The target is an archaeal HTH cro/C1-type domain-containing protein.

Target sequence: MISKKESYDYVAAKFIPIVRSKAAMVLFSEYGLTQQSISKMLGVSQAEVSKYLSGKGTKDEGIKISDRDIEAFAQSIVIKDEYNAQKIVCGICPKGASKSCHIMIK

Starting nanobody, numbered sequentially along the chain: QVQLVESGGGLVQAGGSLRLSCAASGSDLSSRIVGWYRQAPGKQRELVAAINPNDLTAYADSVKGRFTLSRDNAKNTVYLQMNSLKPEDTAVYYCNVLGLGKYWGQGTQVTVSS

The two are predicted to dock like this:
Amino acid sequence: MISKKESYDYVAAKFIPIVRSKAAMVLFSEYGLTQQSISKMLGVSQAEVSKYLSGKGTKDEGIKISDRDIEAFAQSIVIKDEYNAQKIVCGICPKGASKSCHIMIK
Amino acid sequence: QVQLVESGGGLVQAGGSLRLSCAASGSDLSSRIVGWYRQAPGKQRELVAAINPNDLTAYADSVKGRFTLSRDNAKNTVYLQMNSLKPEDTAVYYCNVLGLGKYWGQGTQVTVSS
């Protein structure tokens, strides 16, 4: 249903920001990390982290990501297990966009 | 209910070493990710090291190569070996299980004199 171009645009504009936003909340609220540390771990600016934590700039439209998967992703980020972090993202990626999700975790 | 007790802090000269302990009761640390944090006066608390159930470890850039995490599951204890200590390592050190919420113990003071 989704073209390859739409799949890349969707992953970059919608899916990955949602994953980052949910992970940032876990890292901040449950793991007690500073926004500066979260910025370094997720590879985004502190302004972007602040936006994630305020709830602005993301909408959870049509994708449900379990708390368990976000927790596992956040833990992989903390321990710097890049392979497992990528594996988790690929496993929760929408089927029509799966190839586009392989490139998104810094 | 989980209780974590930090110990092993003290005063040490720059270049010296200390070994911190995080002993747990009420939970089995072998299945948990344990993190060591530190907070210097006037600064935010930062994660300096973490270890997962498979003994995979990660370190903050500021301590990499000098600090080593290990786990003794028989004693339900996690250790932080701190070598080549610097004055900027001076802080209160806390351990915590990632995902246990906001519980923070009293910590253990590490003071590194120049």
């Amino acid at each position: 249903m989704i073209s390859k171009k739409e799949s890349y645009d969707y992953v970059a504009a919608k899916f990955i920001p949602i994953v980052r936003s949910k992970a940032a909340m876990v890292l901040f609220s449950e793991y007690g990390l500073t926004q500066q540390s979260i910025s370094k771990m997720l590879g985004v600016s502190q302004a972007e982290v602040s936006k994630y934590l305020s709830g602005k700039g993301t909408k959870d439209e049509g994708i449900k990501i379990s708390d368990r998967d976000i927790e596992a992703f956040a833990q992989s980020i903390v321990i710097k297990d890049e392979y497992n972090a990528q594996k988790i993202v690929c496993g929760i990626c929408p089927k029509g966009a799966s190839k586009s999700c392989h490139i998104m975790i810094k | 209910q989980v209780q974590l007790v930090e110990s092993g802090g003290g005063l040490v000269q720059a270049g010296g070493s200390l070994r911190l302990s995080c002993a747990a009761s009420g939970s089995d640390l072998s299945s948990r990710i344990v993190g060591w944090y530190r907070q210097a006066p006037g600064k935010q608390r930062e994660l300096v090291a973490a270890i997962n159930p498979n003994d995979l470890t990660a370190y903050a850039d500021s301590v990499k190569g000098r600090f080593t995490l290990s786990r003794d599951n028989a004693k339900n204890t996690v250790y932080l070996q701190m070598n080549s200590l610097k004055p900027e390592d001076t802080a209160v050190y806390y351990c915590n299980v990632l995902g246990l919420g906001k519980y923070w113990g009293q910590g253990t003071q590490v003071t590194v004199s120049s």

All structures and outcomes here are computer predictions, with nothing measured in a laboratory.

## Candidate 1: positions 100 and 101

The first candidate puts arginine in place of Leu100 and alanine in place of Gly101, in the binder's CDR3. Leu100 has no stable contact, and Gly101 grazes the target's Glu30. Under these mutations, predicted affinity goes up, and the pair becomes the baseline, the design to beat. The contacts are essentially unchanged, so they neither explain the gain nor show which mutation earns it.

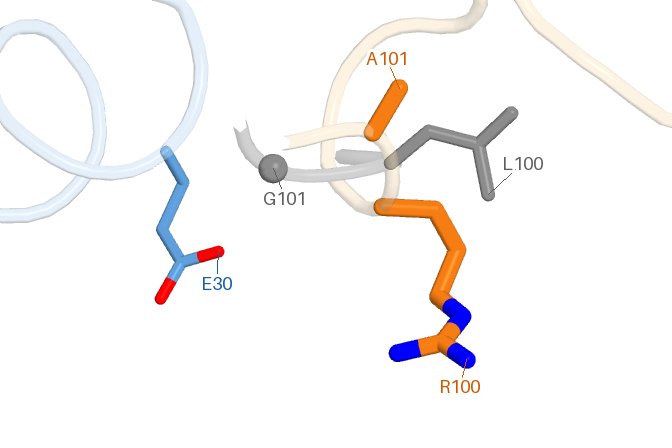
Arginine in place of Leu100 and alanine in place of Gly101 near Glu30, with old side chains gray, new ones orange and target residues blue. Dashes in these pictures mark polar contacts in a single prediction; the discussion ignores those that don't recur across predictions.

## Candidate 2: position 56

Next comes threonine in place of Leu56, a CDR2 residue resting against the target's Ile79 and Asp81. The model suggests that this leaves affinity lower than before, so leucine stays. Threonine keeps Ile79 but loses Asp81, probably because it is too short to span both.

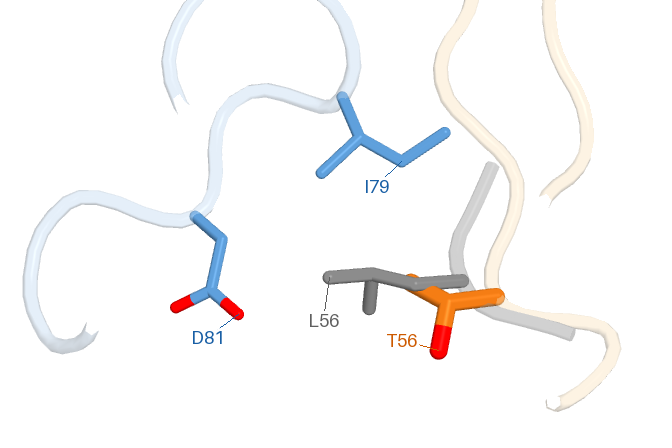
Threonine in place of Leu56, with the target's Ile79 and Asp81.

## Candidate 3: positions 50 and 51

This CDR2 candidate has leucine in place of Ala50 and valine in place of Ile51. Both original residues brush the target's Ile79, and Ala50 also brushes Val78. Swap these in and the nanobody ends up a far weaker binder in the prediction, so both are dropped. No reliable binding arrangement emerges, and this pair alone cannot show which mutation is responsible.

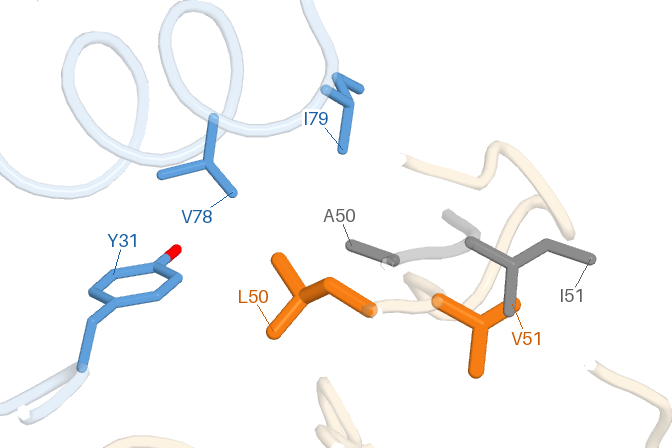
Leucine in place of Ala50 and valine in place of Ile51, with the target's Tyr31, Val78 and Ile79.

## Candidate 4: position 98

Here CDR3 carries tryptophan in place of Leu98, which nestles against the target's Tyr31 and Val78. What happens to predicted binding is that it falls sharply, and leucine stays. The model cannot place the binder with confidence, suggesting that the double ring is too bulky for this hydrophobic patch.

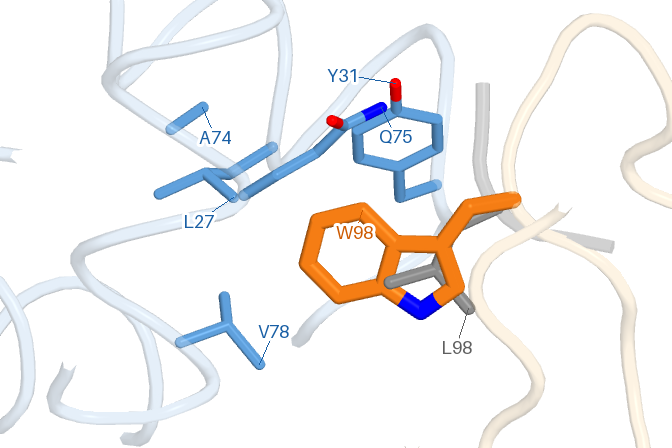
Tryptophan in place of Leu98, with target residues including Tyr31, Gln75 and Val78.

## Candidate 5: position 56

Now tyrosine goes in place of Leu56, the binder's contact with the target's Ile79 and Asp81. On this prediction, the mutation would make binding weaker, so the baseline stands. Tyrosine only skims both residues, perhaps because a rigid ring cannot settle against them as a flexible chain can.

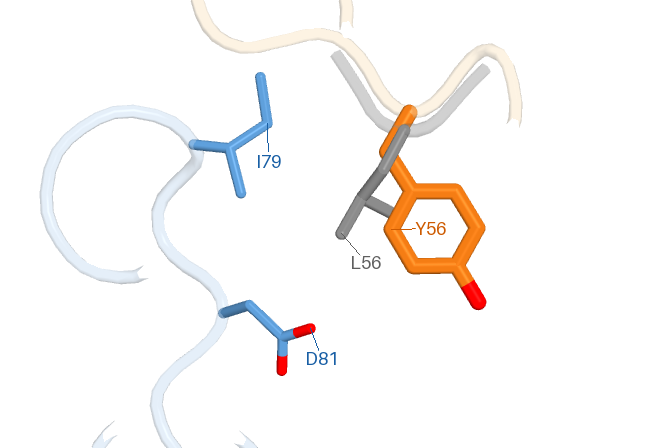
Tyrosine in place of Leu56, with the target's Ile79 and Asp81.

## Candidate 6: position 33

In CDR1, histidine goes in place of Ile33, which lies against the target's Gln75. Per the model, this probably enhances recognition of the target, and His33 joins the baseline. Histidine keeps the same contact. Its polar ring may suit the glutamine amide better, though it shows no hydrogen bond to confirm that.

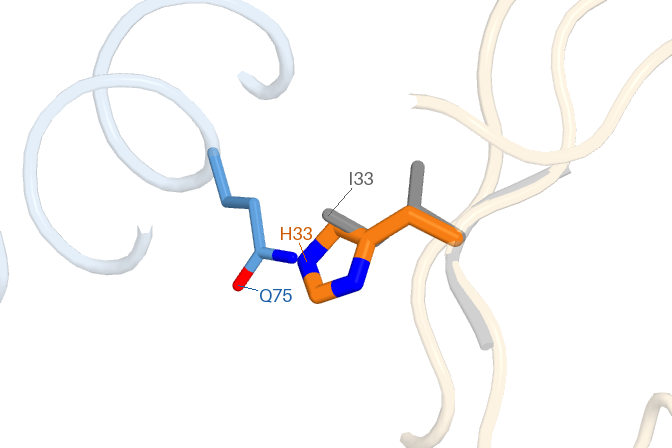
Histidine in place of Ile33, with the target's Gln75.

## Candidate 7: position 98

This candidate has phenylalanine in place of Leu98, the binder residue against the target's Tyr31 and Val78. Under this mutation, computed affinity goes down, and leucine is retained. Both contacts survive, and the binder's Lys64 no longer sits near the target's like-charged Lys80, which should help if anything. The contacts leave the decline unexplained, though an aromatic ring may again fit less well.

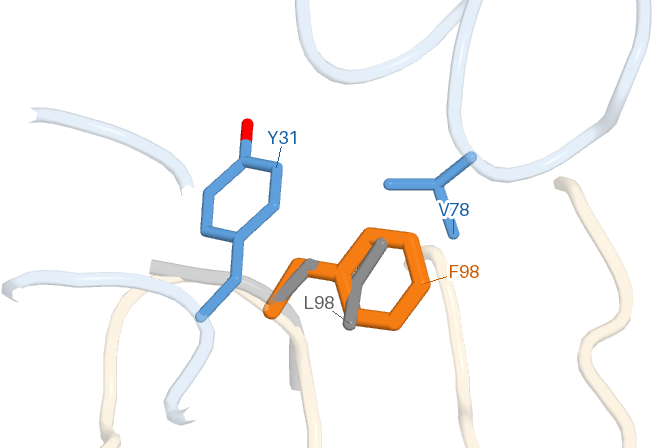
Phenylalanine in place of Leu98, with the target's Tyr31 and Val78.

## Candidate 8: position 100

Next is lysine in place of Arg100, which in the current baseline forms a backbone-to-backbone hydrogen bond with the target's Glu30. The model suggests that this leaves affinity much lower than before, so arginine stays. The bond and the positive charge remain, but the binder's Ala101 no longer rests on Glu30. Arginine may help hold the loop in a way that charge alone cannot.

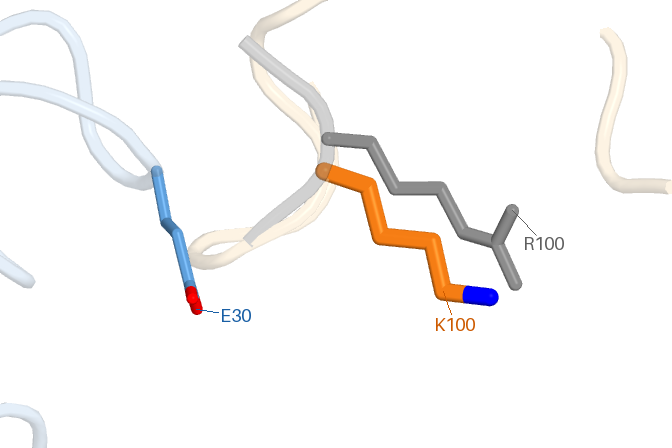
Lysine in place of Arg100, with the target's Glu30.

## Candidate 9: positions 57 and 101

Here the binder has lysine in place of Thr57 and proline in place of Ala101. Thr57, in CDR2, grazes the target's Ile79, while Ala101 bonds backbone to backbone with Glu30 and leans on Glu30 and Tyr31. Swap these in and the expected result is a much weaker binder, so neither is kept. No dependable complex is found. Proline lacks an amide hydrogen and could disrupt the backbone pairing, but lysine may contribute too.

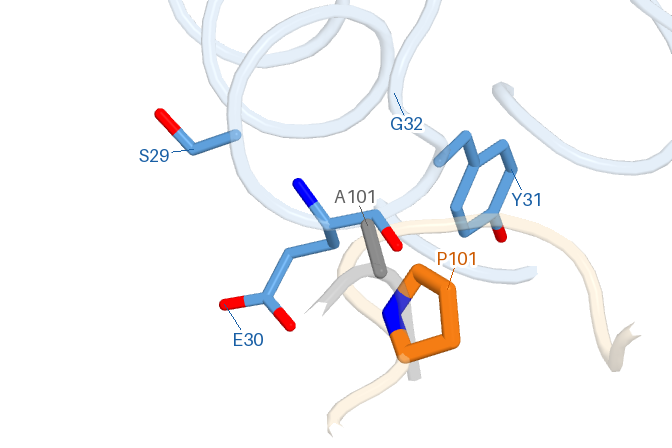
Proline in place of Ala101, overlaid on the earlier design's pose, with the target's Ser29, Glu30, Tyr31 and Gly32.

## Candidate 10: positions 33 and 51

This candidate combines glutamine in place of His33, which lies against the target's Gln75, with phenylalanine in place of Ile51, which brushes Ile79. What happens to modelled binding is that it drops steeply, and the baseline stands. Both positions keep their contacts, but the binder's Asn52 loses Ile79, Leu98 loses Val78 and Ala101 stops resting on Glu30. The scattered losses suggest a wider loosening that cannot be assigned to either mutation.

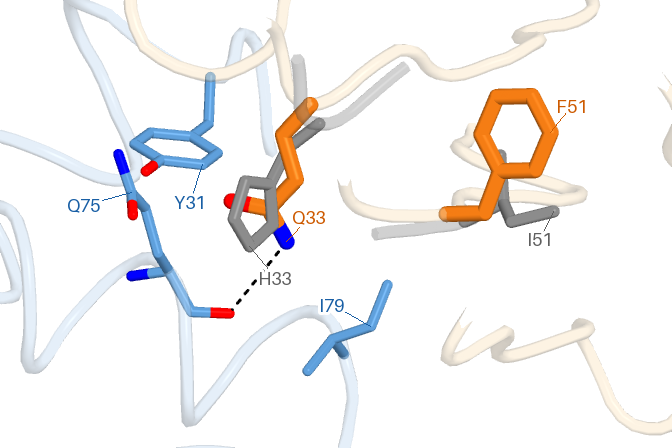
Glutamine in place of His33 and phenylalanine in place of Ile51, with the target's Tyr31, Gln75 and Ile79.

## Candidate 11: position 58

In CDR2, serine goes in place of Ala58, which sits against the target's Ile79 and Lys80. On this prediction, binding would be weaker, so alanine stays. Serine keeps both contacts and adds a hydrogen bond to the backbone of the target's Val78. That bond may not repay the cost of stripping water from the hydroxyl.

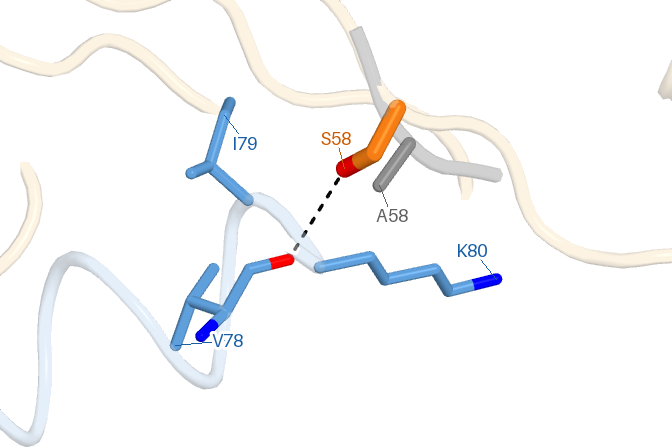
Serine in place of Ala58, with the target's Val78, Ile79 and Lys80.

## Candidate 12: position 50

Leucine in place of Ala50 returns on its own, where alanine lightly touches the target's Val78 and Ile79. Per the model, it probably impairs recognition severely, and it is discarded. Again no convincing complex forms, so this mutation could by itself account for candidate 3. Alanine's slight contact probably conceals a space too tight for leucine.

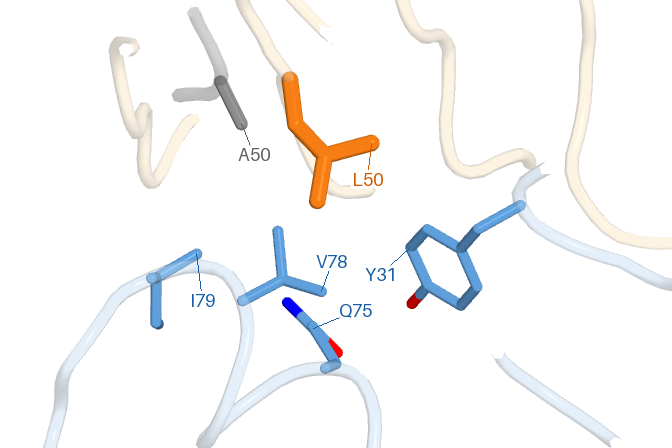
Leucine in place of Ala50, with the target's Tyr31, Gln75, Val78 and Ile79.

## Candidate 13: position 99

CDR3 now takes lysine in place of Gly99, whose backbone hydrogen-bonds to that of the target's Glu30. Under this mutation, predicted affinity plunges, and glycine is kept. The binder has no clear docking position. The loop may need glycine's flexibility or its lack of a side chain.

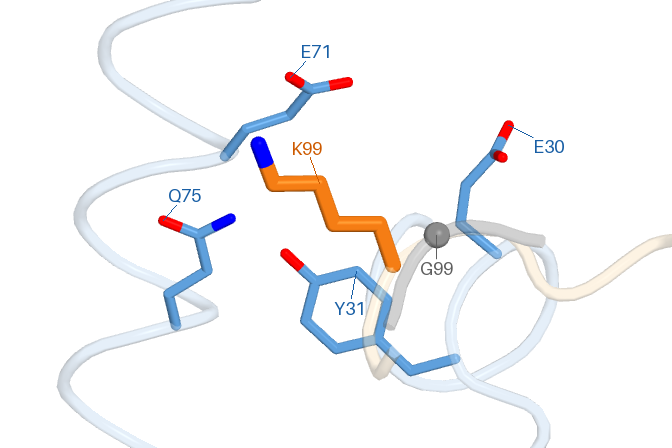
Lysine in place of Gly99, overlaid on the earlier design's pose, with the target's Glu30, Tyr31, Glu71 and Gln75.

## Candidate 14: positions 98 and 101

This one pairs isoleucine in place of Leu98 with histidine in place of Ala101. Leu98 contacts the target's Tyr31 and Val78, and Ala101 engages Glu30 and Tyr31. The model suggests that the pair leaves affinity far lower than before, so both are dropped. The binder docks differently, with Ile98 keeping only Tyr31 and His101 making no lasting contact. Either mutation could have unseated CDR3.

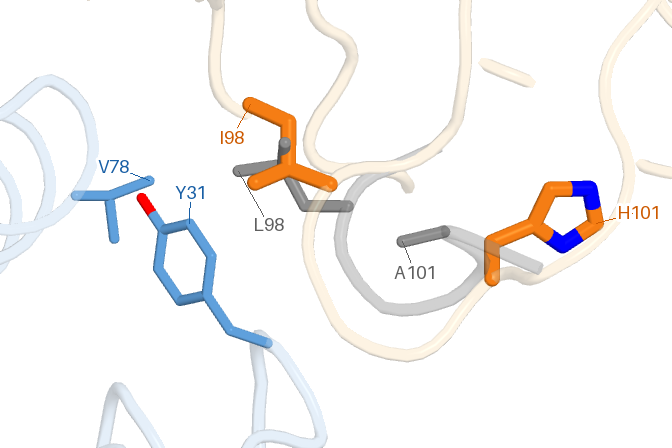
Isoleucine in place of Leu98 and histidine in place of Ala101, with the old binder overlaid on the new pose beside the target's Tyr31 and Val78.

## Candidate 15: position 51

Next the binder has serine in place of Ile51, which only grazes the target's Ile79. Swap in serine and the nanobody is predicted to end up a weaker binder, so isoleucine stays. The light contact persists and explains little. Isoleucine may instead support CDR2 from within the binder.

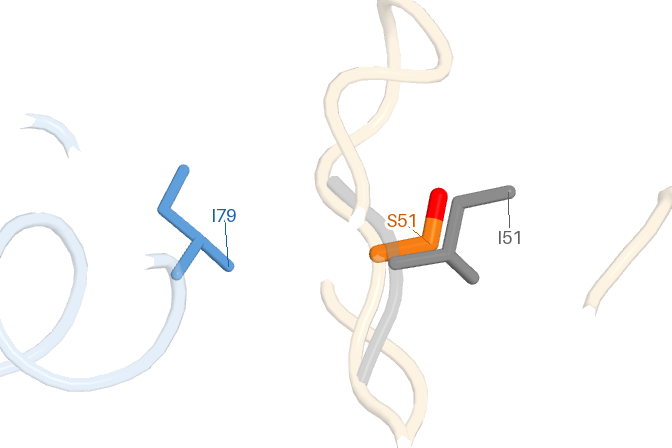
Serine in place of Ile51, with the target's Ile79.

## Candidate 16: position 101

Here tyrosine goes in place of Ala101, which bonds to the backbone of the target's Glu30 and rests on Glu30 and Tyr31. What happens to computed binding is that it goes down, and alanine remains. Tyrosine merely skims Glu30, and the binder's Arg100 also loses its backbone bond there. The large ring probably pushes the loop away.

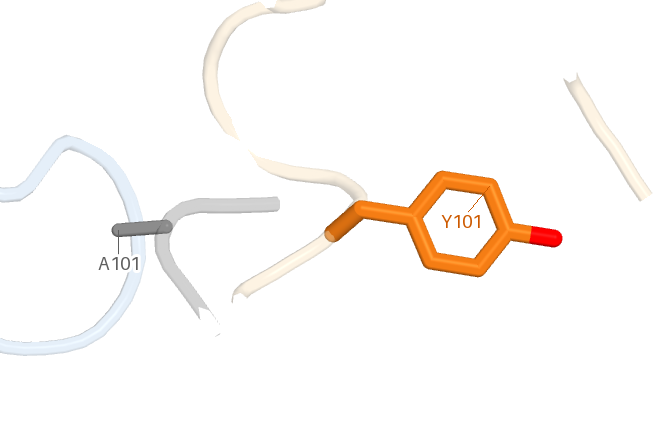
Tyrosine in place of Ala101, with the old binder overlaid on the new pose and no target residue near enough to draw.

## Candidate 17: positions 56 and 99

This candidate has phenylalanine in place of Leu56, which contacts the target's Ile79 and Asp81, and proline in place of Gly99, a backbone partner of Glu30. On this prediction, the pair would make binding much weaker, so the baseline holds. No trustworthy arrangement appears. Both mutations are suspect, given the earlier results for a ring at 56 and the loss of glycine at 99.

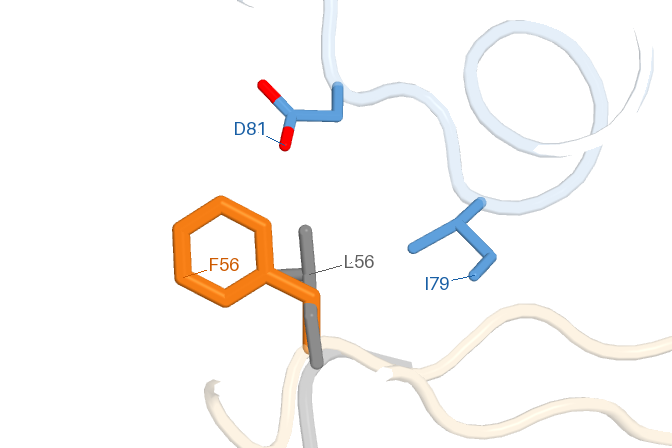
Phenylalanine in place of Leu56, with the target's Ile79 and Asp81.

## Candidate 18: position 56

Now arginine goes in place of Leu56, against the target's Ile79 and Asp81. Per the model, this probably enhances recognition of the target, and it joins the baseline. Arginine keeps both contacts and adds hydrogen bonds to the backbone of the target's Ile79 and Lys80. Its long, flexible chain plausibly covers the surface as leucine does, while its tip donates bonds to exposed carbonyls.

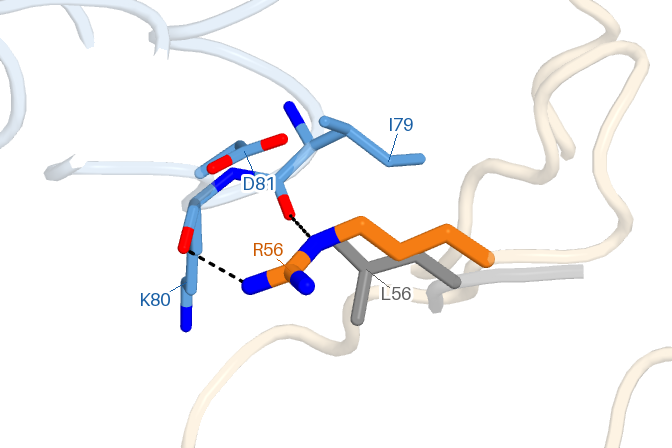
Arginine in place of Leu56, with the target's Ile79, Lys80 and Asp81.

## What the predictions favor

The best design is candidate 18, carrying His33, Arg56, Arg100 and Ala101. It is predicted to bind far better than the starting nanobody, with moderate confidence in the modelled interface.

Final sequence: QVQLVESGGGLVQAGGSLRLSCAASGSDLSSRHVGWYRQAPGKQRELVAAINPNDRTAYADSVKGRFTLSRDNAKNTVYLQMNSLKPEDTAVYYCNVLGRAKYWGQGTQVTVSS

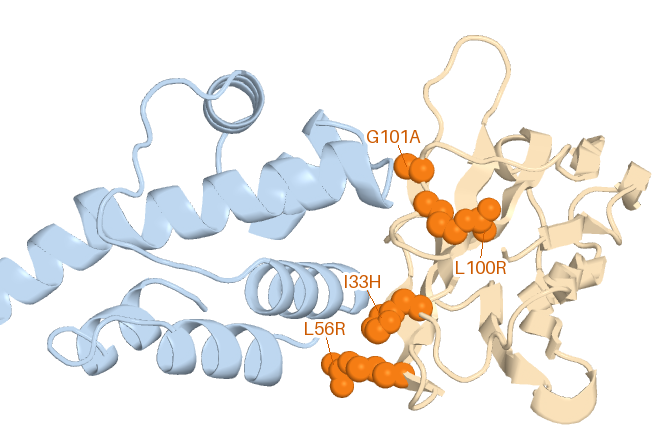
The final complex, with the target pale blue, the binder pale orange and side chains that differ from the start as orange spheres.

Around the target's Glu30 and Tyr31, the predictions favor backbone pairing with the binder's Gly99, Arg100 and Ala101, with Leu98 bridging Tyr31 and Val78. The binder's Tyr37, Gln44 and Leu47, never varied here, meet the target's Tyr31, Thr34 and Leu33 respectively.

Along the target's Gln75 to Asp81, they favor histidine at binder position 33, a long, flexible hydrogen-bond donor at 56, alanine at 50 and 58, and isoleucine at 51. The binder's Asn52 and Tyr59, also unvaried, add contacts with Ile79 and Lys80.

They disfavor aromatic rings at binder positions 56, 98 and 101, added bulk at 50, a short side chain at 56, serine at 51 or 58, and lysine at 99 or 100. Proline in CDR3 looks risky too, although it appears only alongside other mutations.